# Tuning a nanobody against an Smr domain

The surface this nanobody covers is mostly helical: a patch of leucine, isoleucine and phenylalanine side chains, bordered by acidic residues, a lysine and nearby loops. It belongs to an Smr domain-containing protein from Mycoplasmatota. All structures and binding outcomes here are computed rather than measured.

The target sequence, which may be one domain of the protein: MRFKIDLHGYNVEQALSKLILGLFQAKEQDYDYLEIITGKGTGAMQVTVEQFLEDENLEYYIEREGCYIVNLSYYGDSDYID

The starting nanobody: EVQLQASGGGFVQPGGSLRLSCAASGSTSSSRLIGWFRQAPGKEREFVSAIYNGRIPLSYYADSVKGRFTISRDNSKNTVYLQMNSLRAEDTATYYCAPYASALFRSSRDYWGQGTQVTVSS

Folding the sequences together gives this model.
Amino acid sequence: MRFKIDLHGYNVEQALSKLILGLFQAKEQDYDYLEIITGKGTGAMQVTVEQFLEDENLEYYIEREGCYIVNLSYYGDSDYID
Amino acid sequence: EVQLQASGGGFVQPGGSLRLSCAASGSTSSSRLIGWFRQAPGKEREFVSAIYNGRIPLSYYADSVKGRFTISRDNSKNTVYLQMNSLRAEDTATYYCAPYASALFRSSRDYWGQGTQVTVSS
């Protein structure tokens, strides 16, 4: 199940707040995936999302233009799985 | 590699206050989002608070500490603070600070280190 963050219509500062809040909520609700929607043709927002994920060391996969998927369960540092 | 060191813990009575500090020991860090976490004996580590270092700082709190704890940052010292007021027995734990996003999912003792002990007598 994916925790969805839709960034349509927000400026960069609002988008960062939604990303940060979405991480809290996805962890609190035990979601395995984060889905981040920027929309098509949103280059500045796409760069913003990519920069945030890279700065925070979250690997992502682009499912389609303007849709970023992060596997949250992958980042456990258990000795048995990593 | 940047290591974050939590300090400022101690023994306090219920209703008291403490201020914890989180200081970087290295010269580089890419993360703008620093979080406080805590772990009581026999319990899983839990999120306490986080602060985002942007043009306008954004702060987040677990429901259990809202209104009692305040997170802040002093950029001149590259230090994040957690002001803890109205302390309760259930706040007794070892407190840790770390880059928030990567720390949300880390469980290794080597990653978390020693932390700083807060003990609230009841």

Residues are numbered sequentially along each chain, not by an antibody scheme. Mutations are always in the nanobody, and each mutant is compared with the parent, the best design up to that point.

1. What happens when two greasy side chains shrink? L33S/I56G replaces a CDR1 leucine resting on target I20 and a CDR2 isoleucine resting on target E13. The pair is predicted to be tolerated, and the parent stays. S33 hydrogen-bonds to target E56 and nanobody Y52 to target D55, while G56 makes no steady contact and nanobody residues 30 to 32 lose their hydrogen bonds. Gains and losses may roughly cancel.

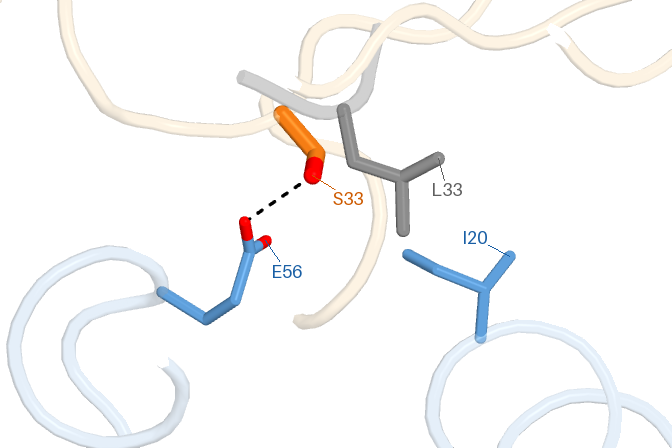
L33S beside target I20 and E56, with the old side chain in gray, the new one in orange and target residues in blue. In every panel, a dashed line is a polar contact in that particular model; the text follows the consensus of the predictions, so the two can differ.

2. Does a hydroxyl suit position 56? I56T swaps the isoleucine against target E13 for a polar residue of similar shape. Predicted binding is essentially unchanged, so the parent remains. Threonine keeps the packing and adds a hydrogen bond to E13, which may be worth little where water can do the same job.

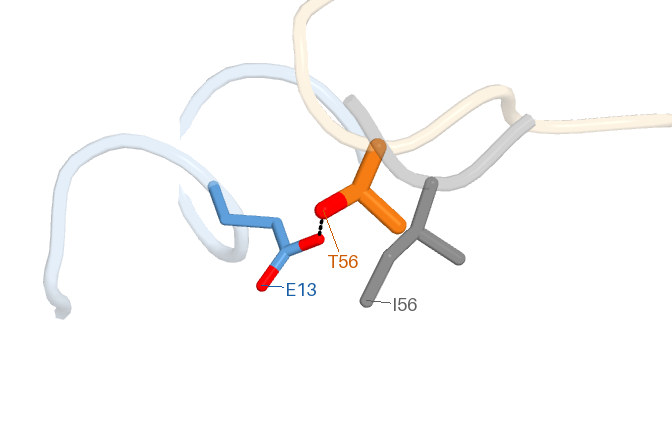
I56T beside target E13.

3. How does CDR3 respond to an added ring and a lost charge? In A101F/R106N, the alanine sits against target L58, and the arginine only grazes target Y75 and D77. The mutant is predicted to bind about as well as the parent and is not kept. F101 reaches target L23, E56 and L58, and N106 has no steady partner. The pose shifts, however: CDR1 gains some packing, but nanobody F47 leaves target F24 and nanobody Y52 leaves target L16, perhaps offsetting the benefit.

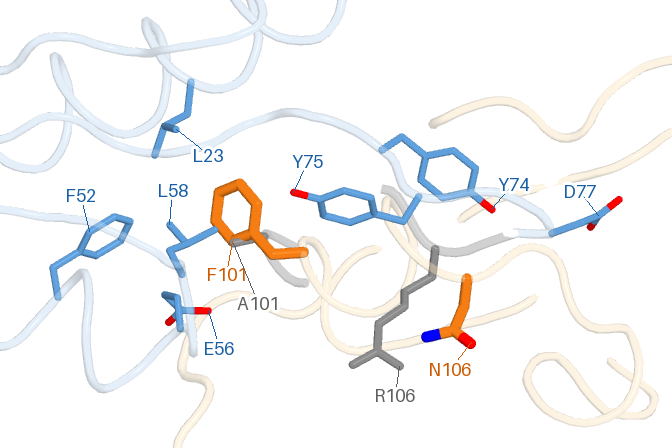
A101F/R106N with target residues including L23, E56, L58, Y75 and D77.

4. Does it matter where a side chain branches? L58I changes a CDR2 leucine that lies against target S17 into its isomer. This mutant is predicted to bind more tightly and becomes the parent. I58 picks up target E13 and L16, and nanobody L33 now packs against target E56. Branching closer to the backbone probably fits this stretch of helix better.

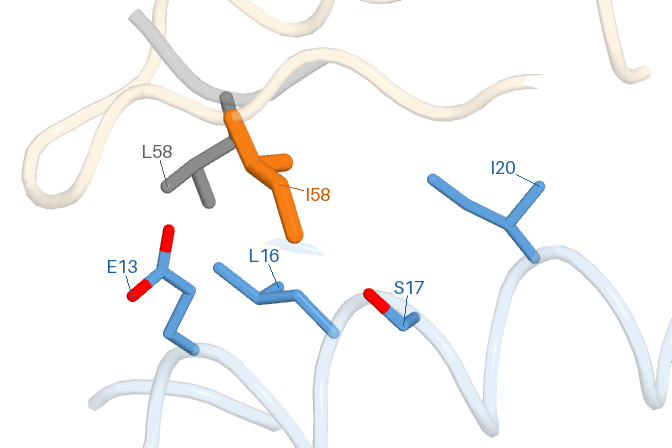
L58I with target E13, L16, S17 and I20, the old nanobody overlaid on the new pose.

5. What comes of a ring in CDR1 and an acid in CDR3? S30W/L104D removes a serine that hydrogen-bonds to target N57 and a leucine nestled against target L23, F24 and K27. The combination is predicted to be severely damaging and is dropped. No reliable pose emerges. Pressing a carboxylate onto leucine and phenylalanine is a plausible cause, but the tryptophan could contribute too.

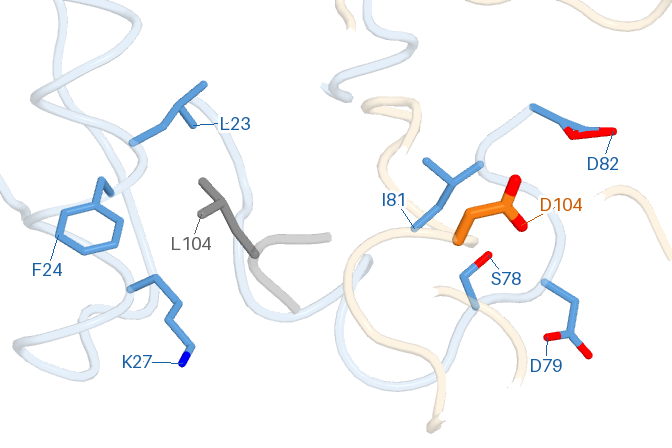
L104D overlaid on the parent's pose, with target residues including L23, F24 and K27.

6. Is there room for larger residues near target D55? S30R/Y52W replaces the same serine along with a CDR2 tyrosine that packs against target L16 and F52 and hydrogen-bonds to D55. Weaker binding is predicted, and the parent stands. R30 merely brushes D55. W52 keeps the packing but not the hydrogen bond, while nanobody L33 slips off target E56 and I58 off target L16. The bigger ring may displace its neighbors, though the two mutations cannot be separated.

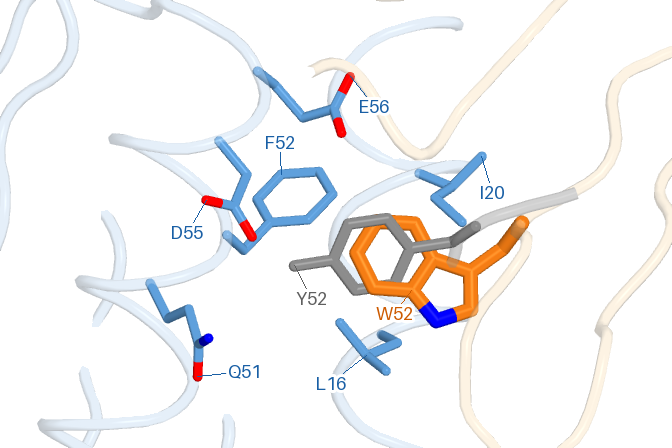
Y52W with target residues including L16, F52, D55 and E56.

7. Can position 33 pair a positive charge with the nearby acids? L33K replaces a leucine that touches target I20, F52 and E56 and hydrogen-bonds to E56 through its backbone. The mutant is predicted to bind far more weakly and is set aside, with no dependable pose to inspect. Since serine was tolerated in mutant 1, the trouble is probably less the loss of leucine than the arrival of a long, charged side chain beside I20 and F52.

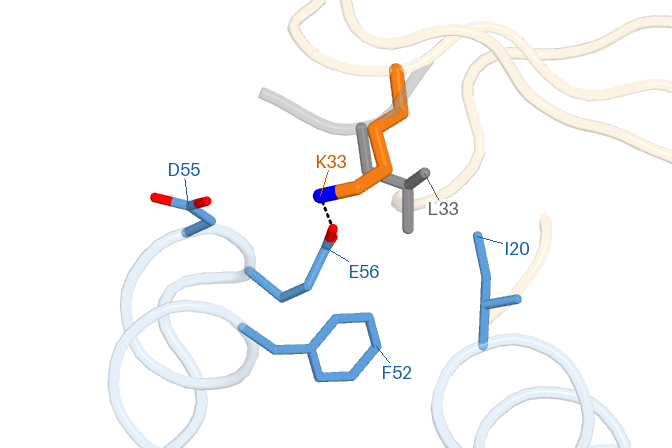
L33K among target I20, F52, D55 and E56.

8. What if an arginine turns aromatic and an alanine grows a little? In R32Y/A101V, the CDR1 arginine packs against target D55 and forms a salt bridge with it, while the CDR3 alanine scarcely reaches target E56 and L58. Together the mutations are predicted to be advantageous, and both pass into the new parent. Y32 retains the packing on D55 and a backbone hydrogen bond to E56. V101 settles against target E56 and L58, although nanobody Y100 loses target L23. Closer packing may outweigh the lost salt bridge, but neither mutation can be credited alone.

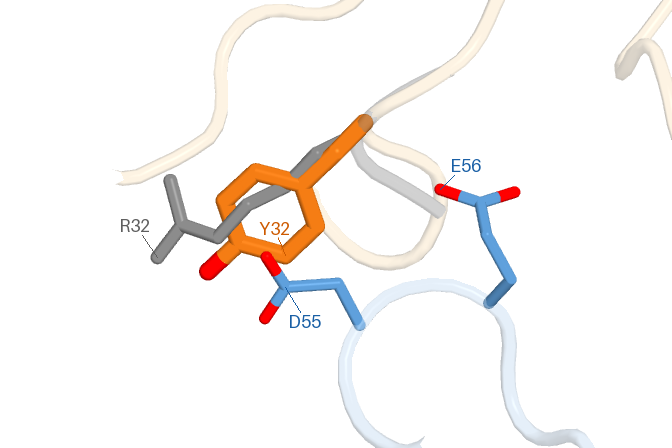
R32Y beside target D55 and E56.

9. How do polar residues fare on either side of target E56? L33Q/V101H replaces the leucine on target I20, F52 and E56 and the valine on target E56 and L58. The predicted damage is large, so the parent is retained. The mutant has no trustworthy pose. Glutamine may share lysine's difficulty as a long polar residue at 33, or histidine may be responsible, though size alone seems an unlikely reason given that F101 was tolerated.

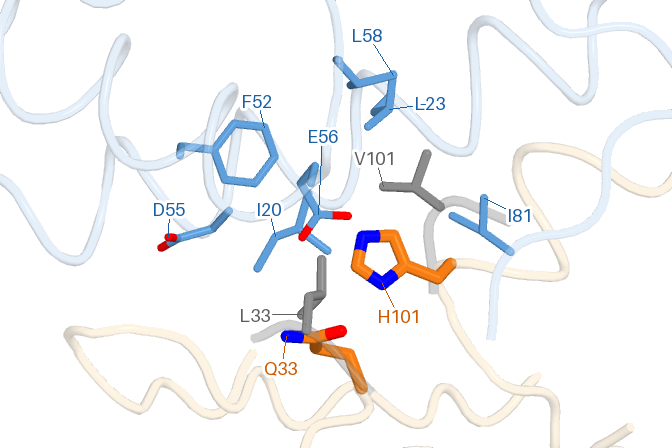
L33Q/V101H with target residues including I20, L23, F52, E56 and L58.

10. Can a small amide serve at position 52? Y52N removes the tyrosine that lies against target L16, F52 and D55 and hydrogen-bonds to D55. Binding is predicted to be much weaker, and the mutation is discarded. N52 makes no steady contact and the pose shifts, pulling nanobody L33 off target F52 and nanobody I56 off target V12 and L16. Nanobody S107 gains a hydrogen bond to target D77, but asparagine seems too short to hold CDR2 in place.

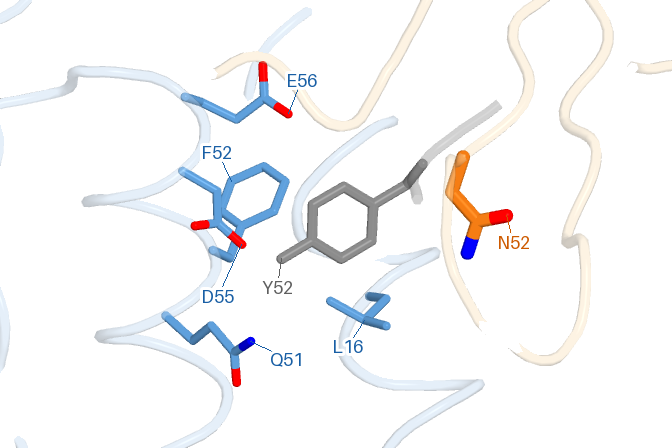
Y52N with target residues including L16, F52 and D55.

11. What about a small hydrophobic residue there? Y52V puts valine in place of that tyrosine, with its contacts to target L16, F52 and D55. This too is predicted to be highly damaging and is not adopted. No convincing pose is found. Together with the tryptophan and asparagine mutants, this suggests that the site wants tyrosine's particular combination of ring, reach and hydroxyl.

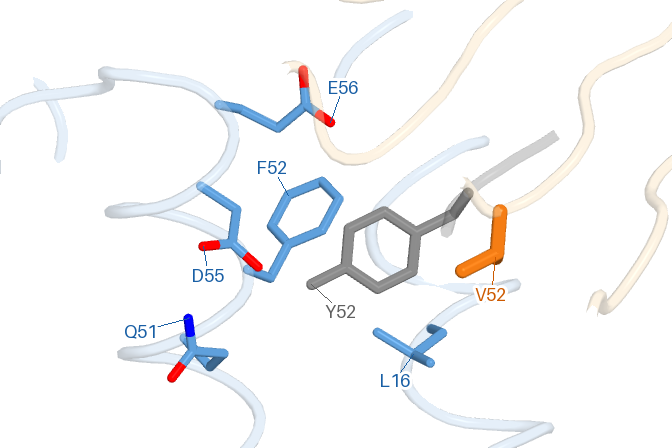
Y52V with target residues including L16, F52 and D55.

12. Does a residue without a partner matter? R106G strips the side chain from a CDR3 arginine that has no steady target contact in the parent. The mutation is predicted to be advantageous and is carried forward. G106 itself hardly touches target Y75, but nanobody Y60, Y100 and V101 gain packing on target L21, L23 and Y75, respectively. Asparagine here brought no gain in mutant 3, albeit in a pair, so glycine's backbone freedom may be what lets the loop settle.

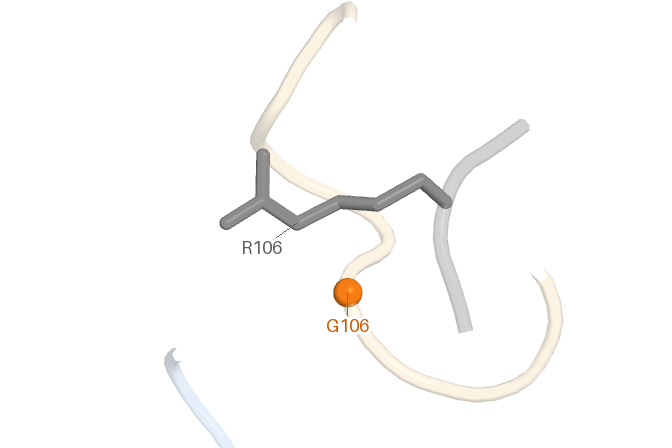
R106G, with no target residue close enough to be drawn.

13. What do two peripheral serines contribute? S29F/S102A changes one in CDR1 with no steady contact and one in CDR3 that just skims target Y75. Both together are predicted to be tolerated, leaving the parent in place. F29 finds no partner either, while A102 packs against Y75.

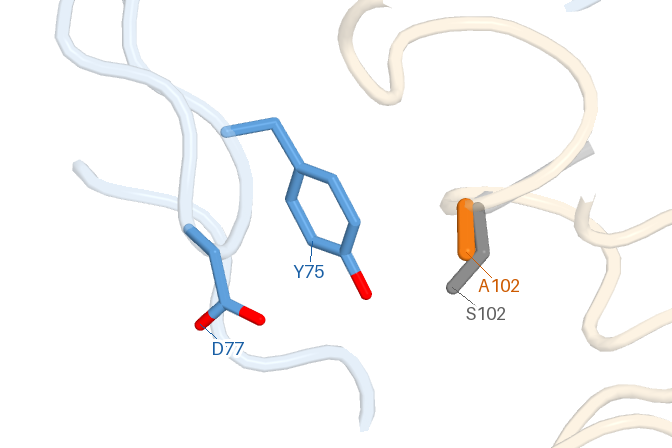
S102A from the double mutant, beside target Y75 and D77.

14. What does S102A do alone? The same serine at the edge of target Y75 becomes alanine, with S29 left intact. Again predicted binding barely moves, and the parent is unchanged. The methyl group does meet Y75, but the contact is probably too small to matter. By comparison, S29F appears neutral as well.

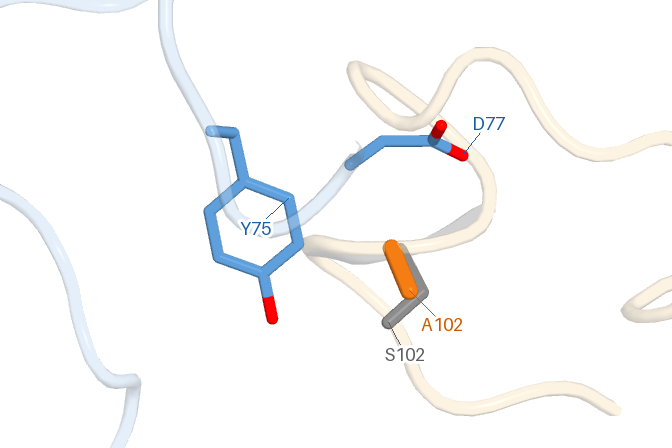
S102A alone, beside target Y75 and D77.

15. How do slightly larger aromatics fit? Y32W/F105Y alters the tyrosine on target D55 and a CDR3 phenylalanine tucked among target L23, K27, L72 and Y75. The mutant is predicted to bind more weakly and is left behind. W32 loses D55 and only grazes target E56. Y105 gains target Y74 and hydrogen bonds to the backbone of L72 and Y74, but gives up L23. Either loss of packing could explain the result.

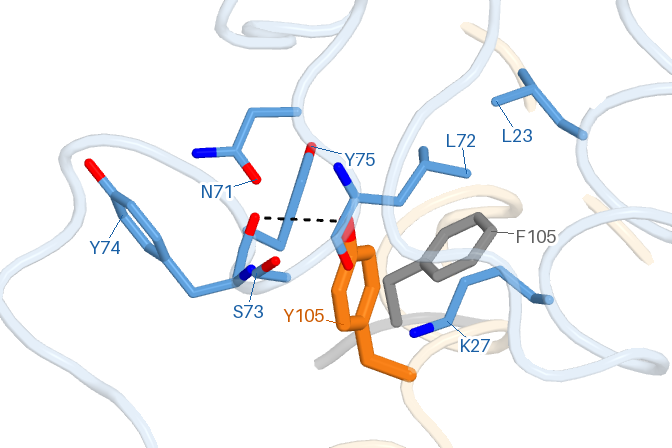
F105Y with target residues including L23, K27, L72, Y74 and Y75.

16. Does position 32 use its hydroxyl? Y32F removes it from the ring lying against target D55. The change is predicted to be tolerated without offering a gain, so Y32 stays. Phenylalanine packs on D55 too, suggesting that the ring supplies the useful contact.

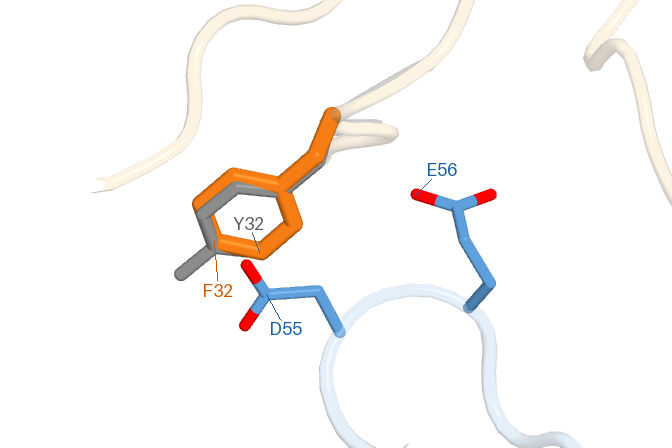
Y32F beside target D55 and E56.

17. Can an aliphatic side chain fill position 105? F105I replaces the ring held by target L23, K27, L72 and Y75. The prediction is for weaker binding, and F105 is kept. I105 loses all those partners and touches only target Y74, while nanobody V101 comes away from target Y75. Both replacements tried at 105 lose L23, which suggests that a plain phenyl ring fits this pocket best.

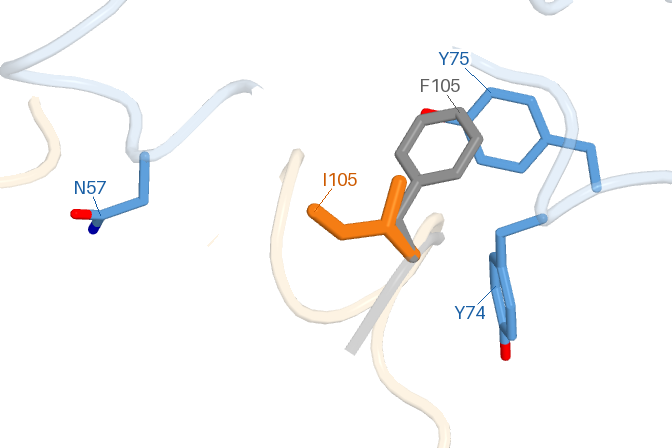
F105I with target N57, Y74 and Y75, the old nanobody overlaid on the new pose.

The best design overall is mutant 12, which carries R32Y/L58I/A101V/R106G. It is predicted to bind far more tightly than the starting nanobody, although confidence in its modelled interface is only moderate.

Its sequence: EVQLQASGGGFVQPGGSLRLSCAASGSTSSSYLIGWFRQAPGKEREFVSAIYNGRIPISYYADSVKGRFTISRDNSKNTVYLQMNSLRAEDTATYYCAPYVSALFGSSRDYWGQGTQVTVSS

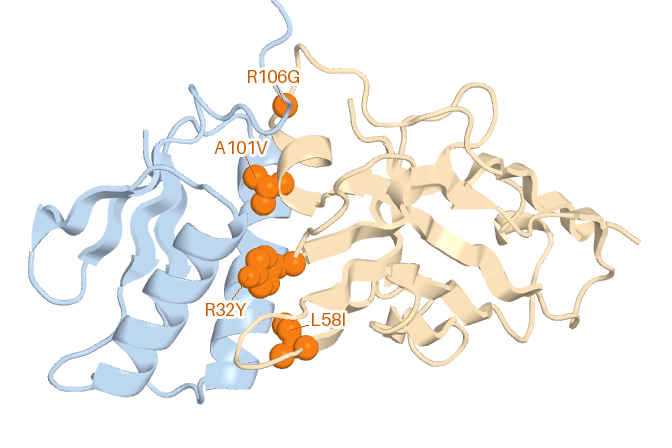
The final complex, with the target in pale blue, the nanobody in pale orange and side chains that differ from the start as orange spheres.

What does this target want from a binder? The predictions favor close, mostly hydrophobic coverage of its helices. Tyrosine at nanobody position 52 spans target L16 and F52 while hydrogen-bonding to D55, and phenylalanine at 105 sits among target L23, K27, L72 and Y75. Leucine suits 33, against target I20 and F52, and 104, against target L23, F24 and K27. Isoleucine is preferred to leucine at 58. Nanobody F47, Y60 and Y100, never varied here, complete the cover over target I20, L21, L23 and F24.

Around that core, the predictions favor tyrosine or phenylalanine at 32 together with valine at 101, and glycine at 106. Positions 29, 56 and 102 look more forgiving. They argue against shrinking Y52, replacing the ring at 105 with isoleucine or putting lysine at 33 and, less certainly because these came in pairs, against glutamine at 33, aspartate at 104 and tryptophan at 32 or 52. New hydrogen bonds repeatedly bring no predicted gain, so the packing should come first.